The target is the sporulation protein YqfC, from the Terrabacteria group.

Target sequence: MLNVIDNALRDKNYYVCLYDNCVYIYNYEVIISFGKSSIALKACDKKICISGNDLKIKKLMTKELLIEGDIKSVKYE

Starting nanobody, numbered sequentially along the chain: QVQLVETGGGLVQPGGSLRLSCTASGFTSPSSPVTWYRQAPGKQRELVAVINATNSRANYTDSVRGRFTISRDNTKNMVYLQMNSLKPEDTAVYYCNVASDDSWGQGTQVTVSS

Predicted starting complex, target first:
């Protein structure tokens, strides 16, 4: 079971993990915009928009981005 | 390890300006994003400004856009936050971060009061 998941993710350049009150993004490229109701970023030439309430960028590091808040949606655009 | 020292804070009247500086000692990576955060009393630390490592473009939280300008000087390992048109709600301790780890300096106090 875990080997199937590992194989599916093995060639991915980034991933997005959604938890109850946060979103973790590995290998983001660009923060496009950020505010209390939406945060937009770029990863692997795709724009990802996170919508919600009281959103904050809790940690922003070289490869890692942690967003906290009341998450309502995560969309590609 | 990178050590960060924030300076340039102080007491200023509404509408005034301050320029914060961040001296990064130790090894810093040019691939690291450059950020300023602030923490008002009784509130969580919030991101105010970022320079994206990949494209070197700046972005700001809505409440400071048009008033604050983040910049860096890689030749001097310096990071700046120019704050114009300051308001009482900008009162906070300001922290920079230019390292890839979660290390924080002591911050610099900015107080906007008449």
């Amino acid at each position: 079971m875990l080997n199937v998941i590992d194989n599916a993710l093995r060639d991915k350049n980034y991933y997005v993990c959604l938890y109850d009150n946060c979103v973790y993004i590995y290998n983001y490229e660009v923060i496009i915009s950020f505010g209390k109701s939406s945060i937009a970023l770029k990863a692997c030439d795709k724009k990802i928009c996170i919508s919600g309430n009281d959103l904050k960028i809790k940690k922003l590091m070289t490869k890692e981005l942690l967003i906290e808040g009341d998450i309502k949606s995560v969309k590609y655009e | 390890q990178v050590q960060l020292v924030e300076t340039g804070g102080g007491l200023v009247q509404p509408g005034g300006s301050l320029r914060l500086s961040c001296t990064a000692s130790g090894f810093t990576s040019p691939s690291s994003p450059v950020t300023w955060y602030r923490q008002a009393p009784g509130k969580q630390r919030e991101l105010v400004a970022v320079i994206n490592a990949t494209n070197s473009r700046a972005n700001y939280t809505d409440s400071v856009r048009g008033r604050f300008t983040i910049s860096r000087d890689n030749t001097k390992n310096m990071v700046y936050l120019q704050m114009n048109s300051l308001k009482p709600e900008d009162t906070a301790v300001y922290y920079c971060n230019v390292a890839s780890d979660d290390s924080w300096g002591q911050g610099t106090q900015v107080t906007v009061s008449s």

All structures here are computed, and each change in binding reflects how a structure prediction model rates the mutant's interface, with nothing measured.

What happens if we make S32A/P33K in the binder's CDR1?

Result: Predicted binding is reduced. Originally, Ser32 hydrogen-bonds to target Thr62, and Pro33 rests against target Leu60, Met61 and Thr62. The mutant cannot be placed reliably, so either the lost hydroxyl or the new charge beside a largely nonpolar patch could be responsible.

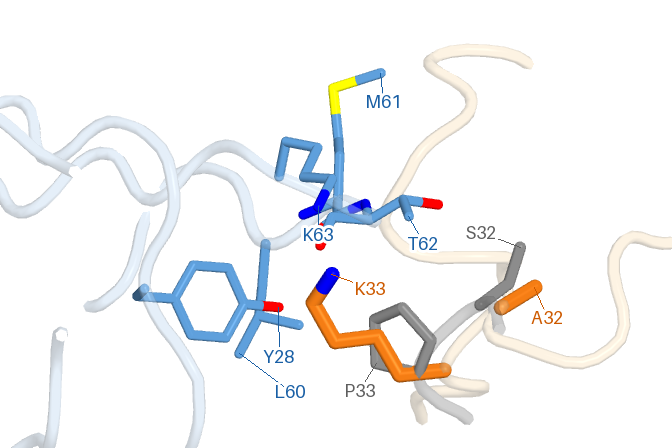
S32A/P33K overlaid on the earlier pose, with old side chains gray, new ones orange, and target Tyr28 and Leu60 to Lys63 blue. In every panel, a dashed line is a polar contact in that particular model; some don't hold up in repeat predictions, and the text doesn't count them.

What does S100D, in CDR3, do to the starting design?

Result: Predicted binding is improved. Ser100 only grazes target Met61 and Thr62, whereas Asp100 sits against Thr62 and hydrogen-bonds to both its side chain and its backbone, which probably explains the gain. Binder Tyr37 also picks up target Lys59 and Leu60, and binder Glu46 meets target Lys56, although binder Pro33 and Asn52 lose some packing. This mutant becomes the running best.

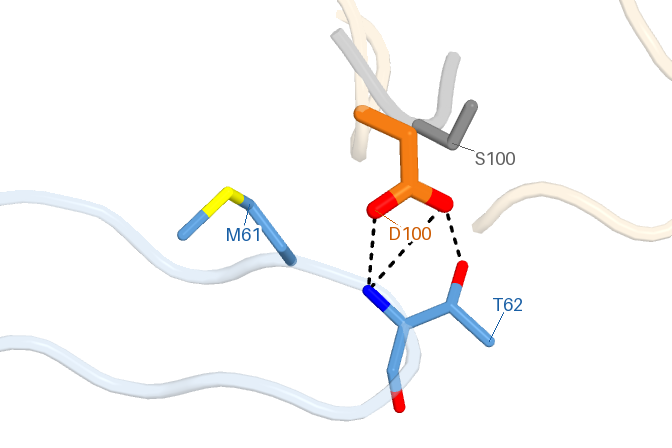
S100D beside target Met61 and Thr62.

How does the running best respond to N97Q/D100W, both in CDR3?

Result: Predicted binding is sharply reduced. Asn97 had hydrogen-bonded to target Lys59, and Asp100 to target Thr62. Glutamine is longer and tryptophan lacks a carboxylate, so both contacts may suffer, but no dependable pose emerges to tell us.

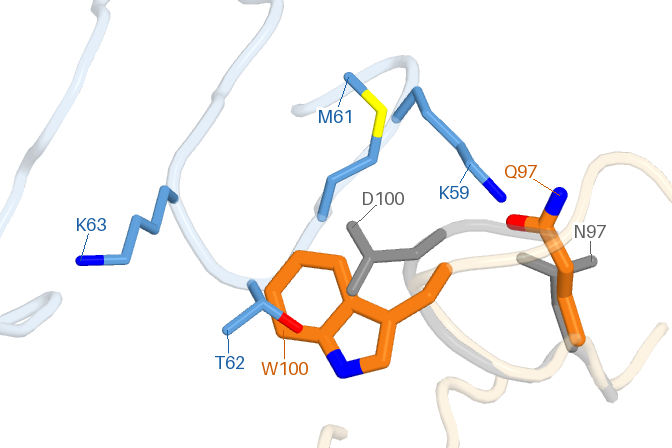
N97Q/D100W on the earlier pose, near target Lys59, Met61, Thr62 and Lys63.

What about D101S, one step further along CDR3?

Result: This reduces predicted binding. Either residue bonds to target Lys59 through its own backbone. Elsewhere, binder Pro33 gains packing, while binder Tyr37 and Glu46 lose theirs against target Lys59 and Lys56. Removing a negative charge near these lysines may weaken a general attraction.

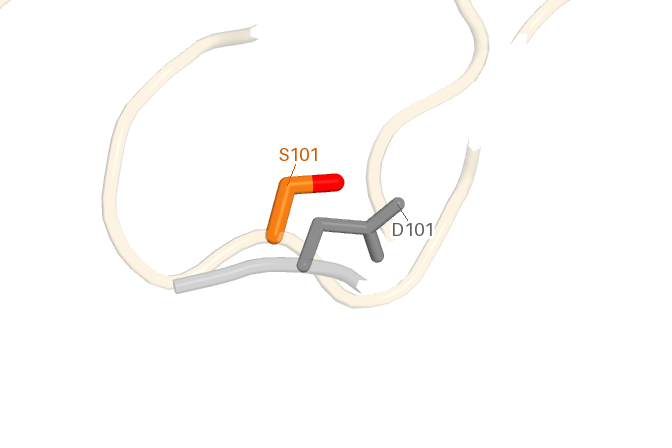
D101S, with no target residue close enough to draw.

Suppose we add an acid to CDR3 with A99D?

Result: Predicted binding is greatly reduced. Ala99 lies against target Met61, but Asp99 finds no stable partner. The binder shifts, losing contacts that include the backbone bond between its Leu47 and target Ile57. A carboxylate is probably costly to bury against methionine.

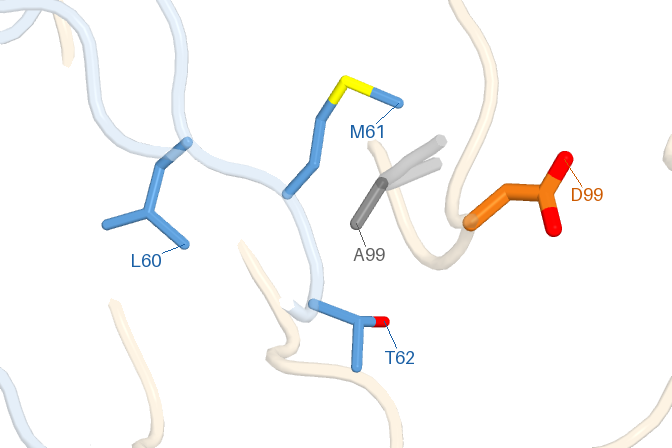
A99D beside target Leu60, Met61 and Thr62.

What follows from D100N, which swaps an acid for its amide?

Result: A large reduction in predicted binding follows, and the pose becomes uncertain. Asparagine is about the size of aspartate, but it is neutral and replaces one acceptor oxygen with a donor group. Shape alone therefore seems insufficient beside target Thr62.

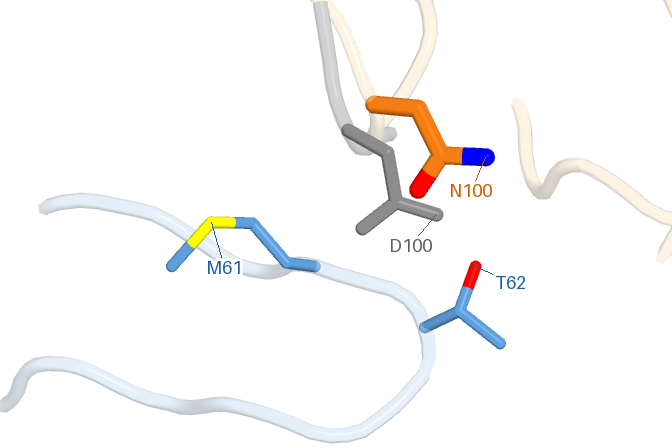
D100N on the earlier pose, with target Met61 and Thr62.

And a nonpolar side chain there, with D100L?

Result: Predicted binding is again strongly reduced. No trustworthy complex forms in the model, plausibly because leucine's side chain cannot replace aspartate's hydrogen bonds to target Thr62.

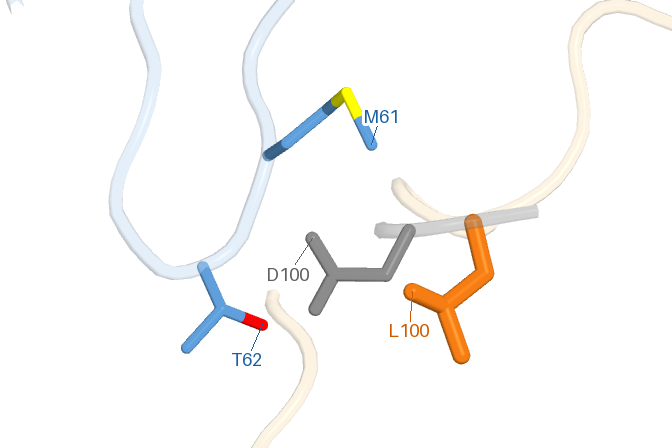
D100L beside target Met61 and Thr62.

How does an aromatic ring fare next door, in A99F?

Result: It reduces predicted binding severely. Phenylalanine is chemically compatible with target Met61, yet the binder's placement is now unresolved. The space that holds alanine's methyl group may be too tight for a ring.

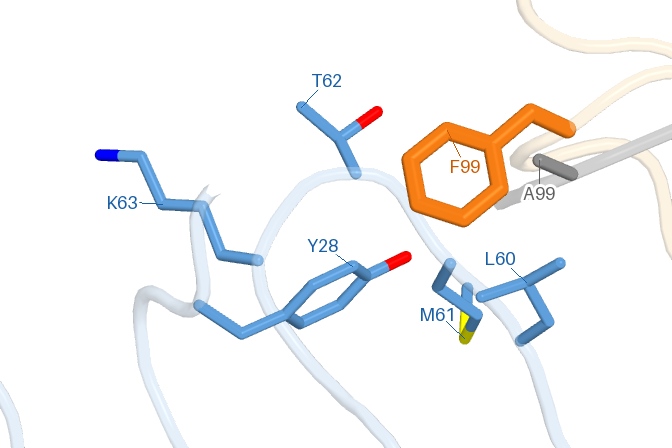
A99F with target Tyr28 and Leu60 to Lys63.

What if we combine two CDR3 mutations as A99L/D101E?

Result: Predicted binding is much reduced, with no reliable pose. Leucine may crowd target Met61 where alanine fitted, or glutamate may disturb the loop's backbone bond to target Lys59. The pair does not separate these possibilities.

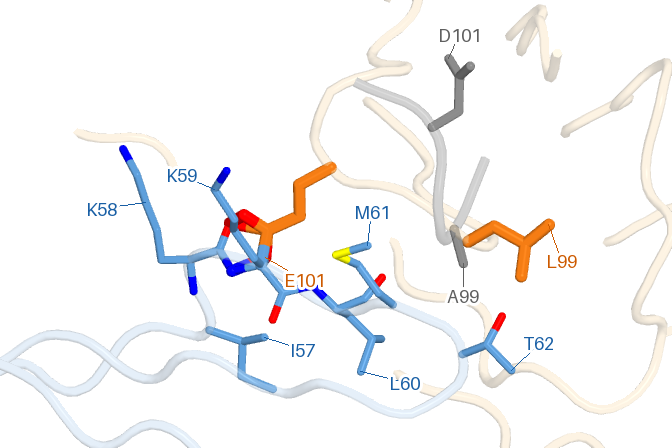
A99L/D101E alongside target Ile57 to Thr62.

Where does A99S/D100I take us?

Result: Predicted binding is steeply reduced. Serine brings a hydroxyl to the nonpolar contact with target Met61, while isoleucine removes the group that bonded to target Thr62. The model settles on no clear arrangement, and either mutation could contribute.

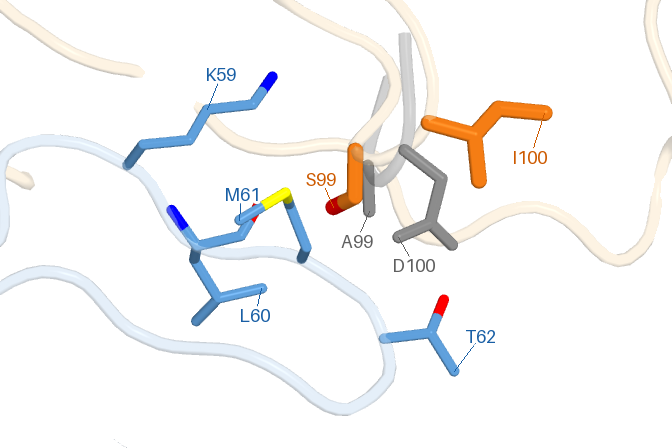
A99S/D100I on the earlier pose, with target Lys59 to Thr62.

Turning to CDR2, what does N59M do?

Result: It greatly reduces predicted binding. Asn59 hydrogen-bonds to the backbone of target Ile31 and Ile32 and leans on target Phe34. Methionine has no amide to satisfy that strand, which may be why the mutant cannot be positioned with confidence.

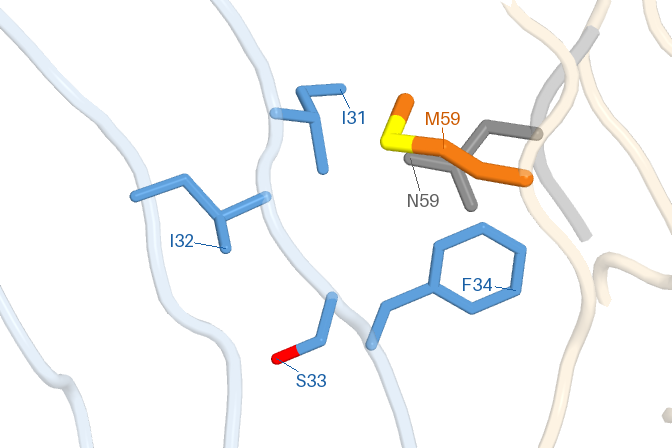
N59M beside target Ile31, Ile32, Ser33 and Phe34.

What happens when a CDR1 mutation joins it, in P33V/N59M?

Result: Predicted binding is heavily reduced relative to the running best, and the pose is again uncertain. Pro33 had only brushed target Leu60 and Thr62. Since N59M causes a large loss alone, we learn little about valine except that it does not compensate.

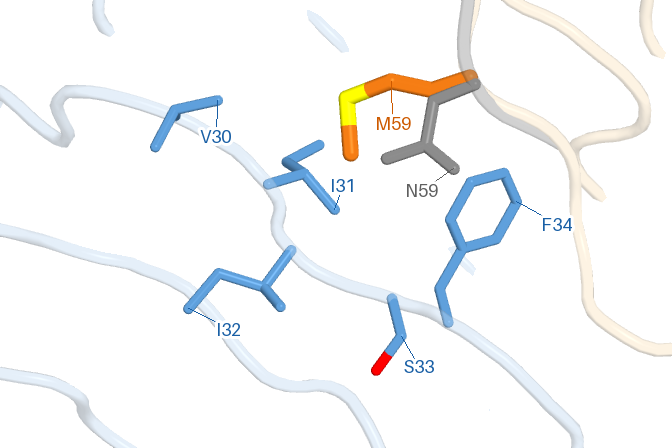
N59M on the earlier pose, with target Val30 to Phe34.

Back in CDR3, what should we expect of D100P?

Result: Predicted binding is sharply reduced. Proline's side chain cannot hydrogen-bond to target Thr62, and its ring may also bend the loop, though there is no credible pose to inspect.

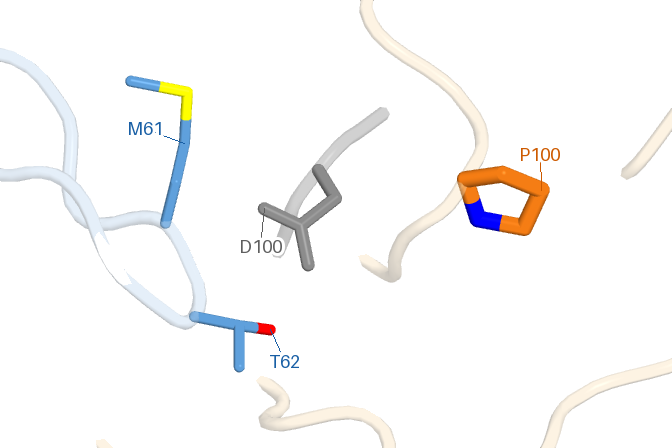
D100P on the earlier pose, near target Met61 and Thr62.

How about D100E, the same charge on a longer side chain?

Result: Predicted binding is reduced. Glu100 touches target Met61 and Thr62 and keeps the bond to the threonine's side chain, but loses the one to its backbone. Binder Asn52 and Asp102 regain contacts, while binder Tyr37, Glu46 and Leu47 lose some. The loss is milder than with asparagine, leucine or proline, suggesting that charge matters and that aspartate's shorter reach fits better.

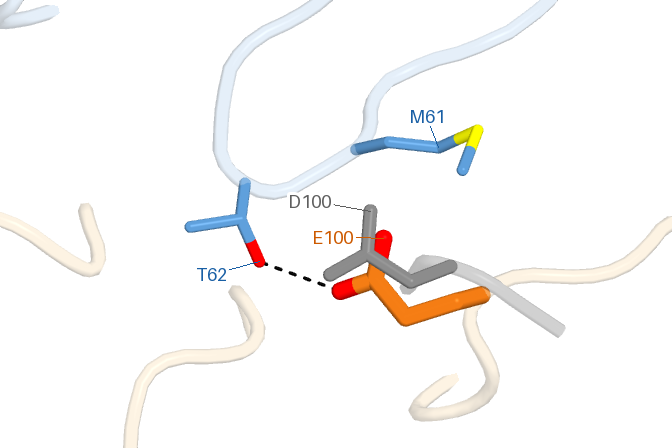
D100E beside target Met61 and Thr62.

What comes of replacing both CDR1 prolines, with P30I/P33M?

Result: Predicted binding is improved. Met33 settles against target Leu60, which Pro33 hardly reached, while position 30 has no lasting target contact before or after. The added nonpolar contact may help, as may a freer loop, so neither mutation gets sole credit. Both join S100D in the running best.

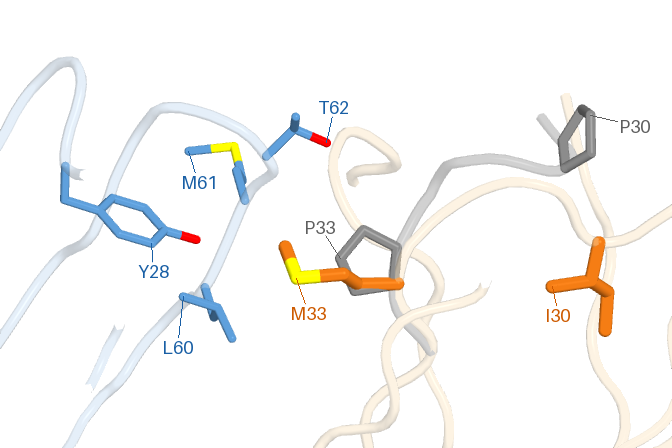
P30I/P33M with target Tyr28, Leu60, Met61 and Thr62.

What if N52W/A99G enlarges a CDR2 side chain and trims one in CDR3?

Result: Predicted binding is strongly reduced. Asn52 had no stable contact, whereas Trp52 lies against target Tyr28, Ile31 and Leu60, and binder Met33 now reaches target Met61. But Gly99 only skims Met61, and binder Asp100 loses its packing on target Thr62 and its bond to that backbone. The CDR3 losses seem to outweigh the new contacts, although either mutation could cause them.

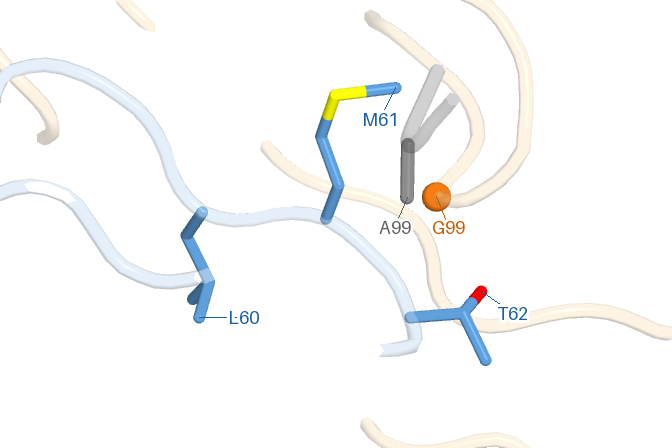
A99G beside target Leu60, Met61 and Thr62.

What is the effect of V34M, in CDR1?

Result: It improves predicted binding. Neither Val34 nor Met34 makes steady contact with the target, but binder Asp100 gains packing against target Met61. Methionine may adjust the loops from within the nanobody; the contacts offer no direct explanation. V34M is carried into the running best.

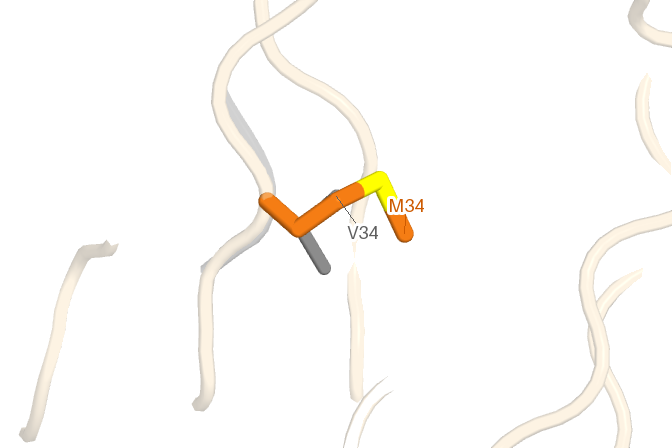
V34M, with no target residue near enough to show.

And what does N97Y do at the base of CDR3?

Result: Predicted binding is greatly reduced, and no convincing pose remains. Asn97 hydrogen-bonds to target Lys59, and tyrosine is probably too bulky to preserve that geometry.

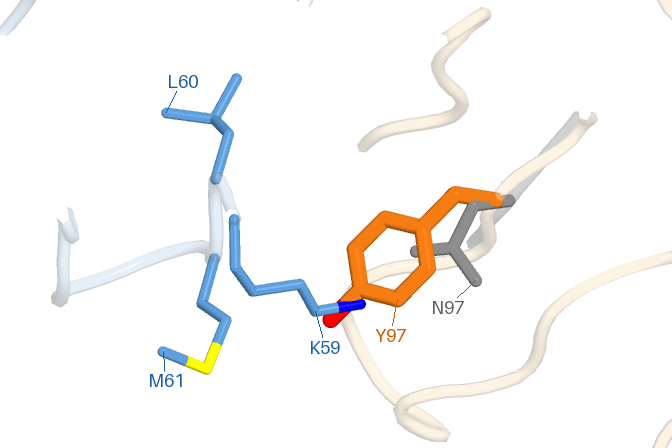
N97Y on the earlier pose, with target Lys59, Leu60 and Met61.

The best design overall carries P30I/P33M/V34M/S100D. Its predicted binding is much improved over the start, and its interface is modelled with confidence.

Final sequence: QVQLVETGGGLVQPGGSLRLSCTASGFTSISSMMTWYRQAPGKQRELVAVINATNSRANYTDSVRGRFTISRDNTKNMVYLQMNSLKPEDTAVYYCNVADDDSWGQGTQVTVSS

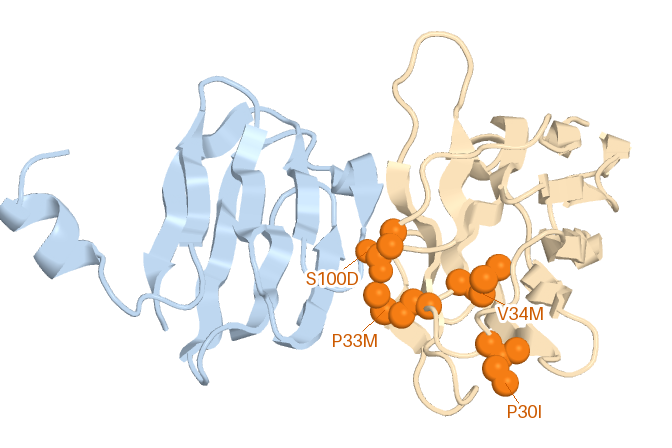
The final complex, with the target pale blue, the binder pale orange and the mutated side chains as orange spheres.

What, then, does this target want? The predictions favor a binder that engages the target stretch from Lys56 to Thr62 together with the strand around Phe34. In CDR3, they favor a short acid, Asp100, bonding to target Thr62, and a small nonpolar Ala99 against target Met61. Binder Asn97 and the backbone of Asp101 hold target Lys59. In CDR2, the amide of Asn59 satisfies the backbone of target Ile31 and Ile32. In CDR1, they favor Met33 against target Leu60, tested only alongside Ile30, and Met34, which seems to act indirectly.

Unmutated binder residues supply the rest of the modelled interface. Hydrophobic Leu47 covers target Phe34, Ile57 and Leu60, with binder Val50 and Tyr37 also meeting Leu60. Binder Gln44 and Glu46 lie against target Lys56, and binder Thr61 and Asp62 bond to the backbone of target Phe34.

The predictions argue against bulk or negative charge at binder position 99, a neutral or longer residue at 100, tyrosine at 97, serine at 101 and methionine at 59. They also suggest that extra hydrophobic contact is a poor trade when it loosens the hold on target Thr62.